Student: The target is the molybdopterin synthase sulfur carrier subunit from Actinomycetes, with this sequence: MRITLVIPQMLRSTADGAGRLRLSLEDRATLRQLLDELAISHPALERRLRDETRTLRRYVNFYVDGTECRALDGAATTLSDGAEVRIVPSVAGG
The starting binder is a nanobody, numbered straight along its chain: QVQLQESGGGLVQPGGSLRLSCAASGTTLRLYTPGWYRQAPGKERELVASIFGPDIEAYAESVEGRFTISRDNVKNTLYLQMNSLKPEDTAMYYCRDKRRDSWGQGTQVTVSS

Backbone model:
């Protein structure tokens, strides 16, 4: 199944300037599995999204087809074919 | 030791299409990050699209939905299909093997009416 990851401008330097990634994941893959794949392909980006224990950083929000993942199953949220995952950093973080 | 040869550039009208090719020799375009970059006059080189293994394609926001990167491992060739071309796509386009930091000579794409 194909997933689109949308990278905010402030993080694009960690992805060689890419604004979008199109990933092929196995059926019923979760947000966690997407991020695990990212840790291999784009380790600098993944480091901005999860801490060293692979926990989602509290100042980074992930919208799965417009719904923030913490209103769903968090990192365990199952993705659908063609889903858009949008990364949105919090402006309040420091 | 890696040699990259781009081709397929040219002059095309807005809305047109081109397909760029990059033939690699000295190594294969395997599962490390081959990509297309471009440089417009007076600007720095920027990413257009790249491939990470069999599963991930990366695109600049400005080309999303219009350009498609692909490769043919049998022919050892990287491709860039460019659709719905705009004048702002005018640039020298380069093939790169990011792992070895190798660049091709470039192929000019000009989008003008």
């Amino acid at each position: 199944m194909r997933i689109t990851l949308v990278i905010p401008q402030m993080l694009r330097s960690t992805a060689d300037g890419a604004g979008r990634l199109r990933l092929s994941l196995e059926d019923r893959a979760t947000l966690r599995q997407l991020l695990d794949e990212l840790a291999i392909s784009h380790p600098a980006l993944e480091r901005r999204l999860r801490d060293e224990t692979r926990t989602l950083r509290r100042y980074v929000n992930f919208y799965v087809d417009g719904t923030e993942c913490r209103a769903l199953d968090g990192a365990a949220t199952t993705l659908s074919d063609g889903a858009e995952v949008r990364i949105v950093p919090s402006v309040a973080g420091g | 030791q890696v040699q990259l040869q781009e081709s397929g550039g040219g002059l095309v009208q807005p809305g047109g299409s081109l397909r760029l090719s990059c033939a690699a020799s000295g190594t294969t375009l395997r599962l490390y990050t081959p990509g297309w970059y471009r440089q417009a006059p007076g600007k720095e080189r920027e990413l257009v699209a790249s491939i990470f293994g069999p599963d991930i394609e990366a695109y600049a926001e400005s080309v999303e939905g219009r350009f498609t990167i692909s490769r043919d491992n049998v022919k050892n060739t990287l491709y860039l299909q460019m659709n719905s071309l705009k004048p702002e796509d005018t640039a020298m386009y380069y093939c790169r093997d990011k792992r070895r930091d190798s660049w091709g000579q470039g192929t000019q794409v000009t989008v003008s009416s």
Structures and binding effects alike are computed here; none has been measured.

Student: The first mutant combines Asp55Glu and Tyr59His, both in the binder's CDR2. Asp55 pairs backbone to backbone with the target's Ser24 and sits close to Glu37, another negative charge. Tyr59 makes backbone hydrogen bonds with the target's Gly19 and Arg20, and its ring lies against Arg22. Is this mutant a worse binder than the starting design?

Tutor: Yes, it is predicted to bind far worse. The model gives no trustworthy placement for the mutant, so no new contacts can be read. Glu55 keeps the negative charge near Glu37, which probably doesn't help, but the two edits can't be separated here.

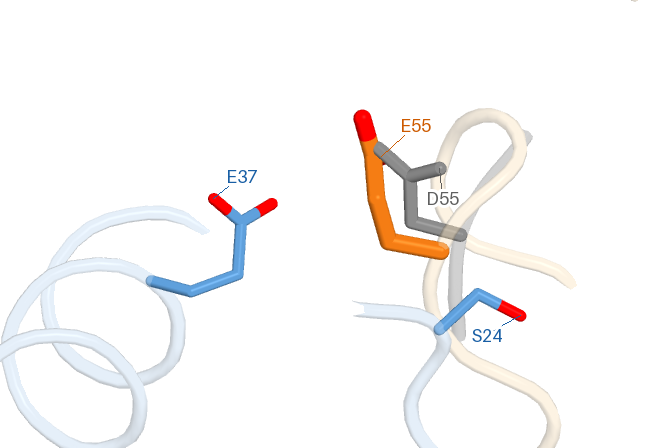
Asp55Glu near target residues Ser24 and Glu37, with the old side chain in gray, the new one in orange and the target in blue. Only one of the repeated predictions is pictured each time, with dashes for its possible hydrogen bonds; some don't hold up in repeat predictions, and the text doesn't count them.

Student: Next, from the same starting design, come Tyr59Leu and Lys98Tyr. Tyr59 has the contacts just described, and Lys98, in CDR3, forms a salt bridge with the target's Asp16. Is the pair expected to be affinity-enhancing or affinity-reducing?

Tutor: Expected to be strongly reducing. Again the model can't settle on how the mutant would sit. Tyrosine has no positive charge to offer Asp16, so losing that salt bridge is a plausible part of the cost, though the change at 59 may matter as much.

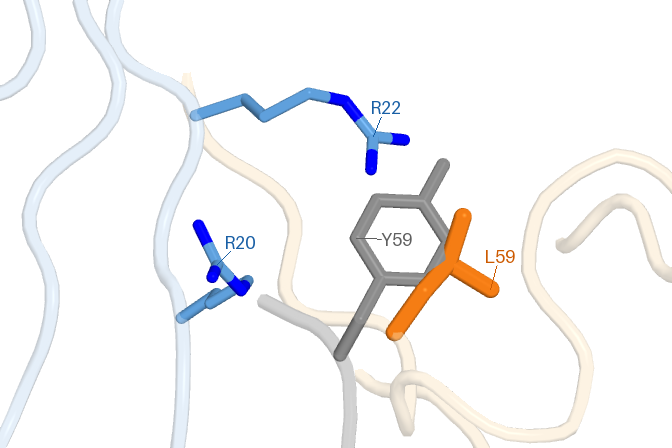
Tyr59Leu beside target residues Arg20 and Arg22.

Student: Now a single edit, Ile56Tyr, in the middle of CDR2. Ile56 rests against Leu23 on a strand of the target. Better, worse or tie?

Tutor: Worse, and by a large predicted margin. No reliable arrangement emerges, so the contacts can't say why. One inference is size: tyrosine is much bulkier than isoleucine, and the space around Leu23 may not accept it.

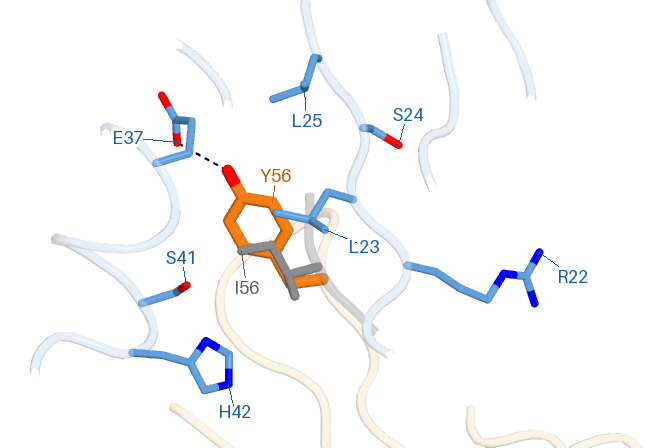
Ile56Tyr among target residues Leu23, Glu37, Ser41 and His42.

Student: Asp55Glu returns, this time with Tyr59Arg. The old residues are the same: Asp55 paired with Ser24 and near Glu37, Tyr59 bonded through its backbone to Gly19 and Arg20 and lying on Arg22. Tighter or looser binding?

Tutor: Looser, by a wide margin in the predictions, with no dependable pose to inspect. Arg59 would bring a positive charge to a spot beside the target's Arg20 and Arg22, so repulsion is a reasonable suspicion. Asp55Glu is present in both failed pairs, but neither tests it alone.

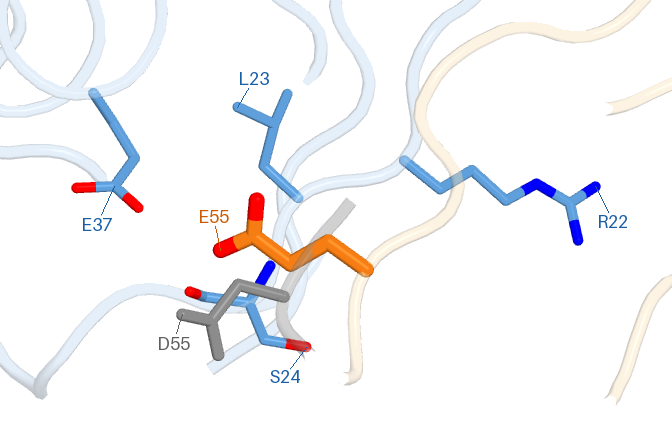
Asp55Glu, laid onto the earlier design's pose, near target residues Ser24 and Glu37.

Student: Phe52Asn is next, at the start of the CDR2 contact region. Phe52 packs against Ser41, on a target helix, and His42 just after it. Is the mutant a worse binder than the current lead?

Tutor: No, it is predicted to bind about the same, so the lead stays as it was. Asn52 still rests on His42 but no longer reaches Ser41. The likely reading is that the big aromatic ring contributes little here.

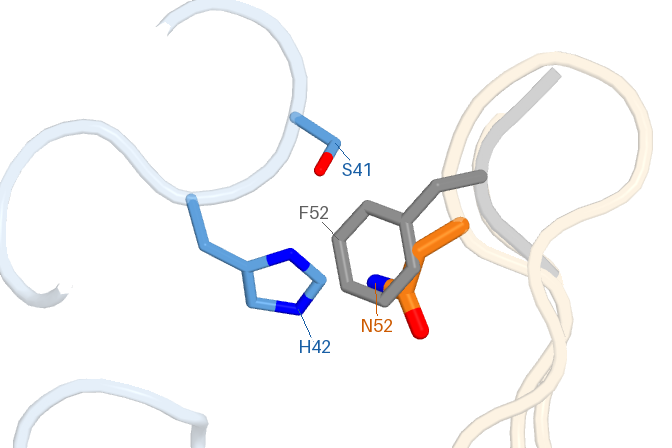
Phe52Asn next to target residues Ser41 and His42.

Student: Tyr59Ser tests position 59 by itself. Tyr59 has its two backbone hydrogen bonds, to Gly19 and Arg20, and its ring against Arg22. Enhancing or reducing?

Tutor: Expected to be reducing. Ser59 keeps both backbone hydrogen bonds, but its small side chain no longer covers Arg22. Phe52 also loses its contact with Ser41. Since the backbone bonds survive, the missing bulk of the tyrosine is the likeliest cause.

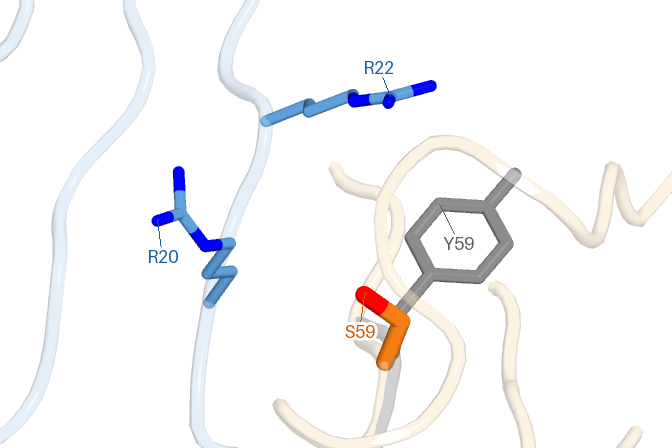
Tyr59Ser beside target residues Arg20 and Arg22.

Student: The next mutant carries Asp55His and Ala58Tyr, still in CDR2. Asp55 pairs with Ser24 near Glu37. Ala58 has only light contact with the target's Ala18, Arg20 and Leu21. How would you tag it: better, worse or tie?

Tutor: Worse, again by a large predicted margin, and without a pose firm enough to interpret. Exchanging a tiny alanine for a large tyrosine close to the target may create a clash. This mutant alone can't show whether position 55 or 58 does the damage.

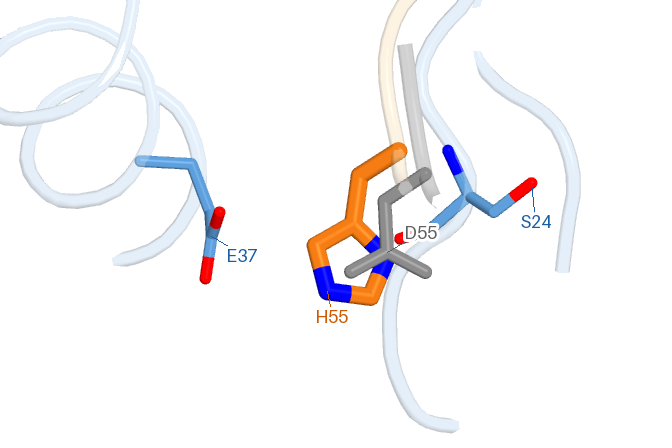
Asp55His near target residues Ser24 and Glu37.

Student: Then Ile56Met with Glu57Trp. Ile56 sits on Leu23. Glu57, its CDR2 neighbor, forms a salt bridge with the target's Arg2 and a backbone hydrogen bond with Arg22. Tighter or looser?

Tutor: Looser, and much so in the predictions. The modelled complex is too uncertain to list new contacts. Tryptophan can't replace glutamate's negative charge opposite Arg2, which probably hurts, but methionine at 56 could share the blame.

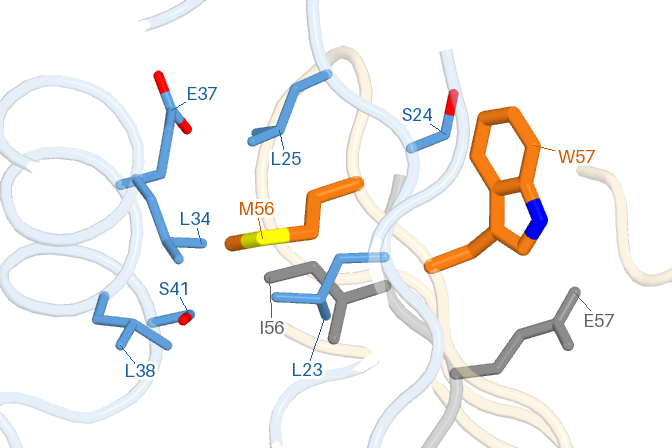
Ile56Met and Glu57Trp around target residues Leu23, Glu37, Leu38 and Ser41.

Student: Asp55Asn is the next single edit. It starts from Asp55's backbone pairing with Ser24 and its negative charge close to Glu37. Is this mutant a worse binder than the current lead?

Tutor: No, it is predicted to bind far better, and it becomes the new lead. The backbone pairing with Ser24 stays. The Asn55 side chain adds a hydrogen bond to Ser24's backbone, packs on that serine, and hydrogen-bonds with Glu37. The probable reason is charge: asparagine is nearly the same size as aspartate, but it is neutral, so a repulsive neighbor of Glu37 becomes a partner.

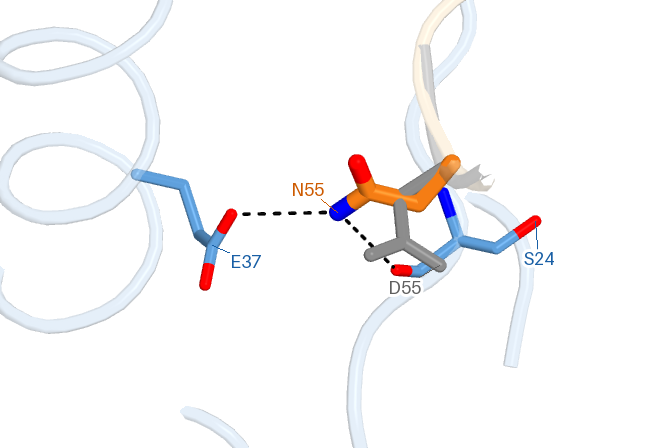
Asp55Asn with target residues Ser24 and Glu37.

Student: With Asn55 carried forward, Phe52His and Ile56Val are made together. Phe52 touches Ser41 and His42; Ile56 touches Leu23. Affinity-enhancing or affinity-reducing?

Tutor: Expected to be enhancing, so both edits join the lead. His52 keeps only the contact with His42. Val56 now packs on Leu21, Leu23 and Ser41. Asn55 gives up its side-chain contacts with Ser24 but packs on Glu37 while keeping its hydrogen bond there. The smaller valine may settle better against the two leucines, though the pair was never split, so neither edit can claim the gain.

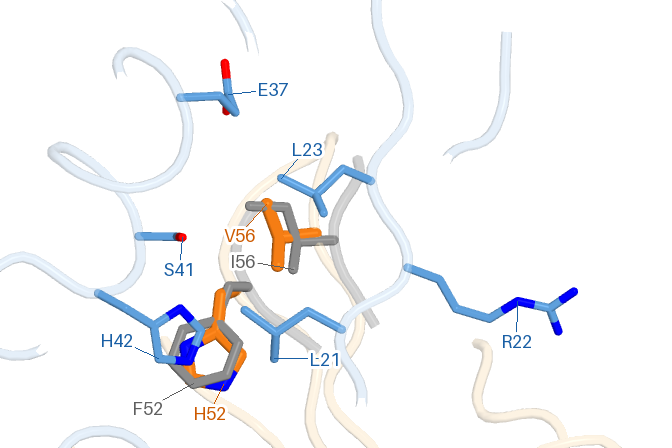
Ile56Val and Phe52His among target residues Leu21, Leu23, Glu37, Ser41 and His42.

Student: Arg99Ile moves to CDR3. In the current lead, Arg99 has no lasting contact with the target. Better, worse or tie?

Tutor: A tie, by prediction, and the lead is unchanged. Ile99 makes no steady contact either. A position that doesn't touch the target has little direct way to alter binding, which probably explains it.

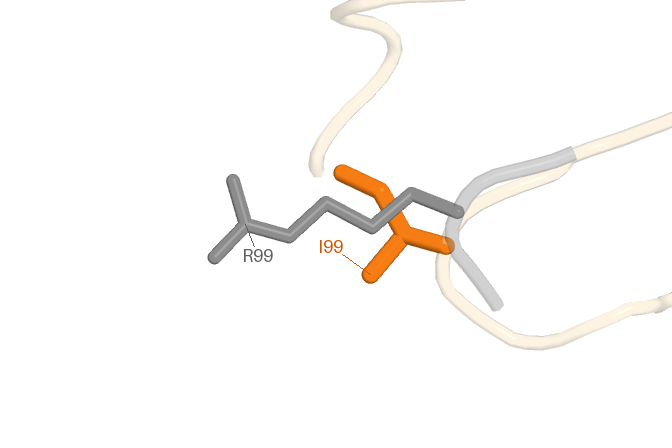
Arg99Ile, with no target residue close enough to be drawn.

Student: Val56Trp puts a large aromatic where Val56 now packs on Leu21, Leu23 and Ser41. Tighter or looser?

Tutor: Looser, by a wide predicted margin, even though the contact list grows. Trp56 touches Leu21, Leu23, Glu37, Leu38, Ser41 and His42, and hydrogen-bonds with Ser41. Meanwhile Asn55 loses both its hydrogen bond and its packing with Glu37. The likely problem is bulk: the large ring seems to fit only at its neighbor's expense.

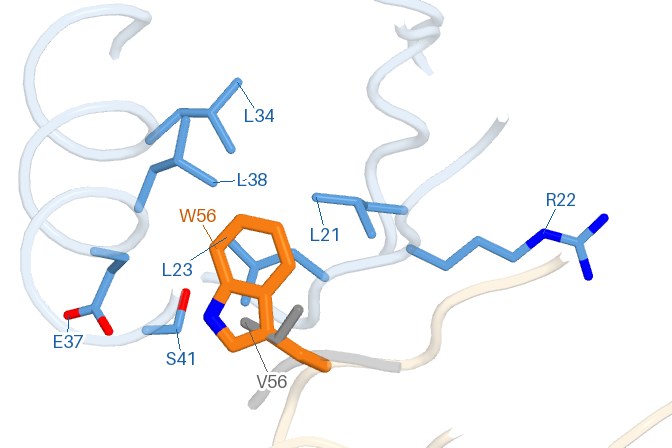
Val56Trp among target residues Leu21, Leu23, Glu37, Leu38 and Ser41.

Student: Now His52Glu and Tyr59Glu together. His52 packs on His42. Tyr59 has backbone hydrogen bonds with Gly19 and Arg20, and its ring on Arg22. Is the result a worse binder than the current lead?

Tutor: Yes, it is predicted to bind worse. Glu52 still packs on His42. Glu59 keeps the backbone bonds, packs on Arg20 and gains a salt bridge with Arg22. Elsewhere, Leu47 loses Asp16, Asn55 loses its hydrogen bond to Glu37, and Glu64 no longer packs on Arg20. The new salt bridge apparently doesn't make up for those losses, and the share of each edit is unknown.

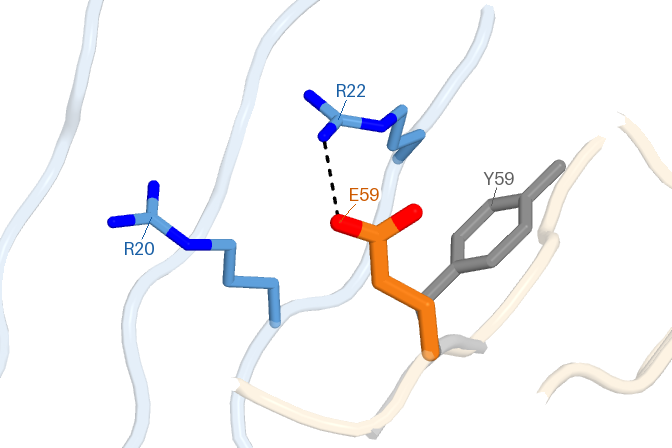
Tyr59Glu beside target residues Arg20 and Arg22.

Student: Asn55Leu and Glu57Lys follow. Asn55 pairs with Ser24 through its backbone, and hydrogen-bonds to and packs on Glu37. Glu57 has the salt bridge with Arg2 and the backbone bond with Arg22. Enhancing or reducing?

Tutor: Expected to be reducing. Leu55 keeps the backbone pairing and the packing on Glu37, but can't make the side-chain hydrogen bond. Lys57 keeps only its backbone bond with Arg22. His52 gains a hydrogen bond with His42, evidently not enough to compensate. A lysine facing Arg2 sets positive against positive, a likely penalty, but the loss at 55 is mixed in with it.

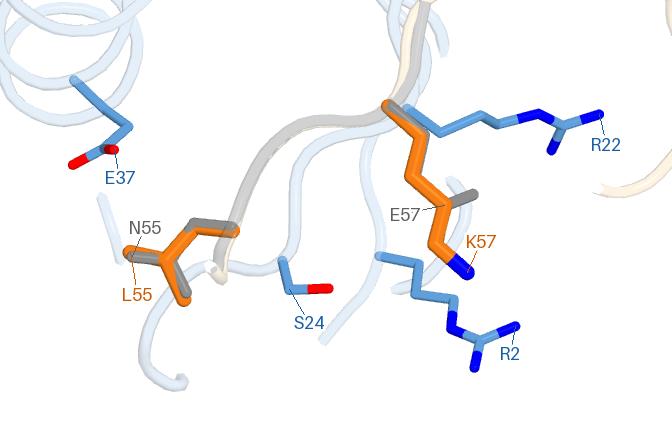
Asn55Leu and Glu57Lys near target residues Arg2, Arg22, Ser24 and Glu37.

Student: Ala58Tyr now appears without a partner. In the current lead, Ala58 lies lightly against Ala18, Arg20, Leu21 and His42. What tag does it get?

Tutor: Worse, and the predicted drop is large. The model finds no convincing way to dock the mutant. As a single edit, this shows that tyrosine at 58 is enough to spoil the prediction, most likely because there is little room for it.

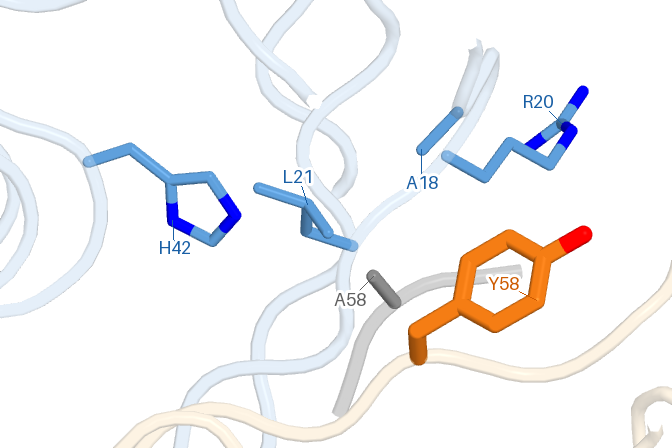
Ala58Tyr close to target residues Ala18, Arg20, Leu21 and His42.

Student: Ala58Asp tries something smaller and negatively charged at the same place, with the same light contacts to begin with and Arg20 nearby. Tighter or looser?

Tutor: Looser, again by a large predicted margin, and again with no pose to rely on. A negative charge near Arg20 might sound attractive, but it doesn't rescue the mutant. Together with the tyrosine result, this suggests that even a modest increase in size beyond alanine is poorly tolerated.

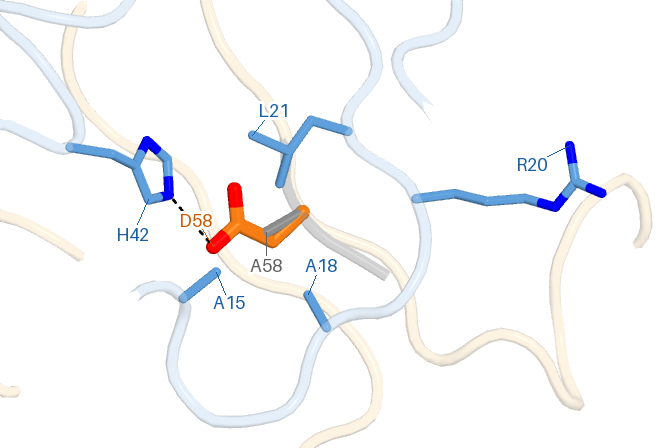
Ala58Asp close to target residues Ala18, Arg20, Leu21 and His42.

Student: Next are Asn55Thr and Tyr59Ile. Asn55 is bonded to Ser24 and Glu37, and Tyr59 to Gly19 and Arg20 with its ring on Arg22. Is this mutant a worse binder than the current lead?

Tutor: Yes, far worse by prediction, and the whole binder shifts on the target. Thr55 now packs on Arg2 and Arg22 and hydrogen-bonds to Ser24, while Ile59 holds nothing steadily. Thr33 reaches Ser41, and His52 moves from His42 to Leu23 and Ser24's backbone. Leu47 loses Ala18, and Val56 loses Leu21. Threonine is shorter than asparagine and may not reach Glu37, but the edits can't be untangled.

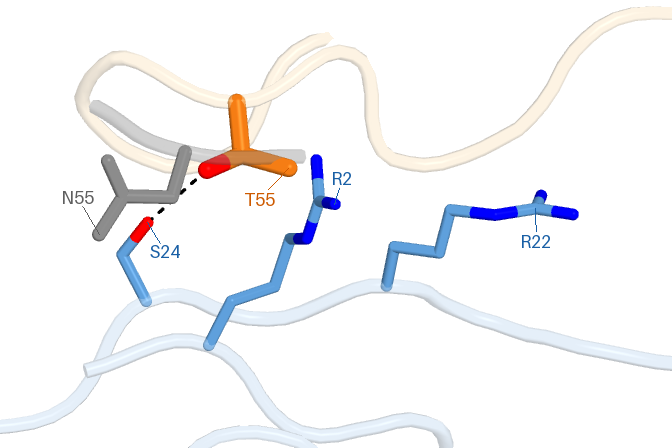
Asn55Thr near target residues Arg2, Arg22 and Ser24, with the old binder laid onto the new pose.

Student: Glu57Asn and Lys98Asn change two charged residues at once. Glu57 has its salt bridge with Arg2 and backbone bond with Arg22; Lys98 has its salt bridge with Asp16. Enhancing or reducing?

Tutor: Expected to be strongly reducing. Asn57 keeps the backbone bond with Arg22, but the salt bridge with Arg2 is gone, and Asn98 has no steady contact. Losing two opposite-charge pairs is the likely reason, with no way to rank them.

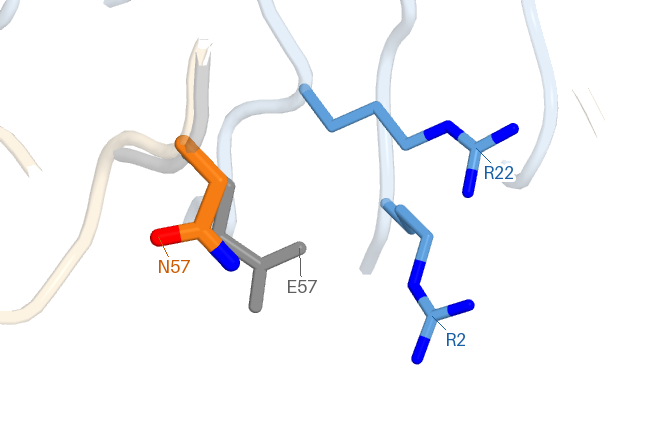
Glu57Asn near target residues Arg2 and Arg22.

Student: So which design finishes as the best?

Tutor: The one carrying Phe52His, Asp55Asn and Ile56Val, predicted to bind far better than the start: QVQLQESGGGLVQPGGSLRLSCAASGTTLRLYTPGWYRQAPGKERELVASIHGPNVEAYAESVEGRFTISRDNVKNTLYLQMNSLKPEDTAMYYCRDKRRDSWGQGTQVTVSS

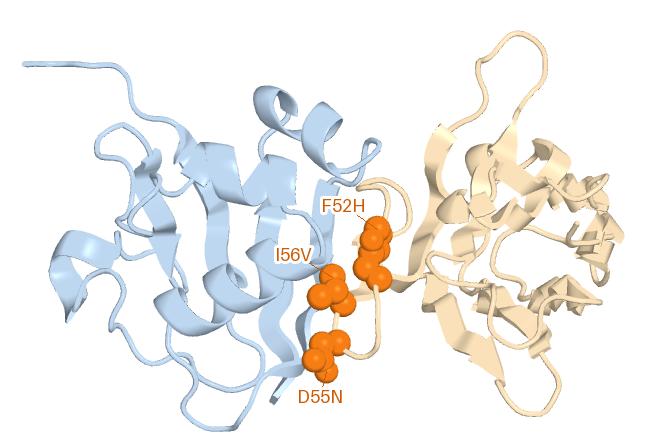
The whole final complex, with the target in pale blue, the binder in pale orange and the side chains that differ from the start as orange spheres.

Student: What does this target want from a binder, then?

Tutor: The predictions favor a CDR2 that lies snugly along the target's strand from Gly19 to Ser24 and reaches the helix at Glu37 and Ser41. Position 55 wants a neutral side chain that can hydrogen-bond with Glu37; asparagine is the clearest single gain, while the other replacements there were tested only in pairs. Position 56 wants a compact greasy residue such as valine or isoleucine, and large aromatics should be avoided. Position 58 should stay alanine, since both larger residues tried alone fail.

Position 59 favors tyrosine, whose ring covers Arg22. Serine alone costs affinity in the predictions, and every other substitute does poorly, though always alongside a second edit. Charge should complement the target: a negative residue at 57 for Arg2, and a positive one at 98 for Asp16. Those two lessons are more tentative, because neither position was changed alone.

Position 52 is forgiving: asparagine matches phenylalanine, and histidine sits in the best design. Position 99 appears free to vary, at least to isoleucine. The framework also contributes modelled contacts, with Tyr37 and Leu47 near Asp16 and Ala18, and Glu61 and Glu64 pairing with target arginines. None of those four was varied, so keeping them is simply the cautious choice. The broadest lesson is that more contacts don't guarantee a better prediction: Trp56 touches more of the target than Val56, yet fares far worse.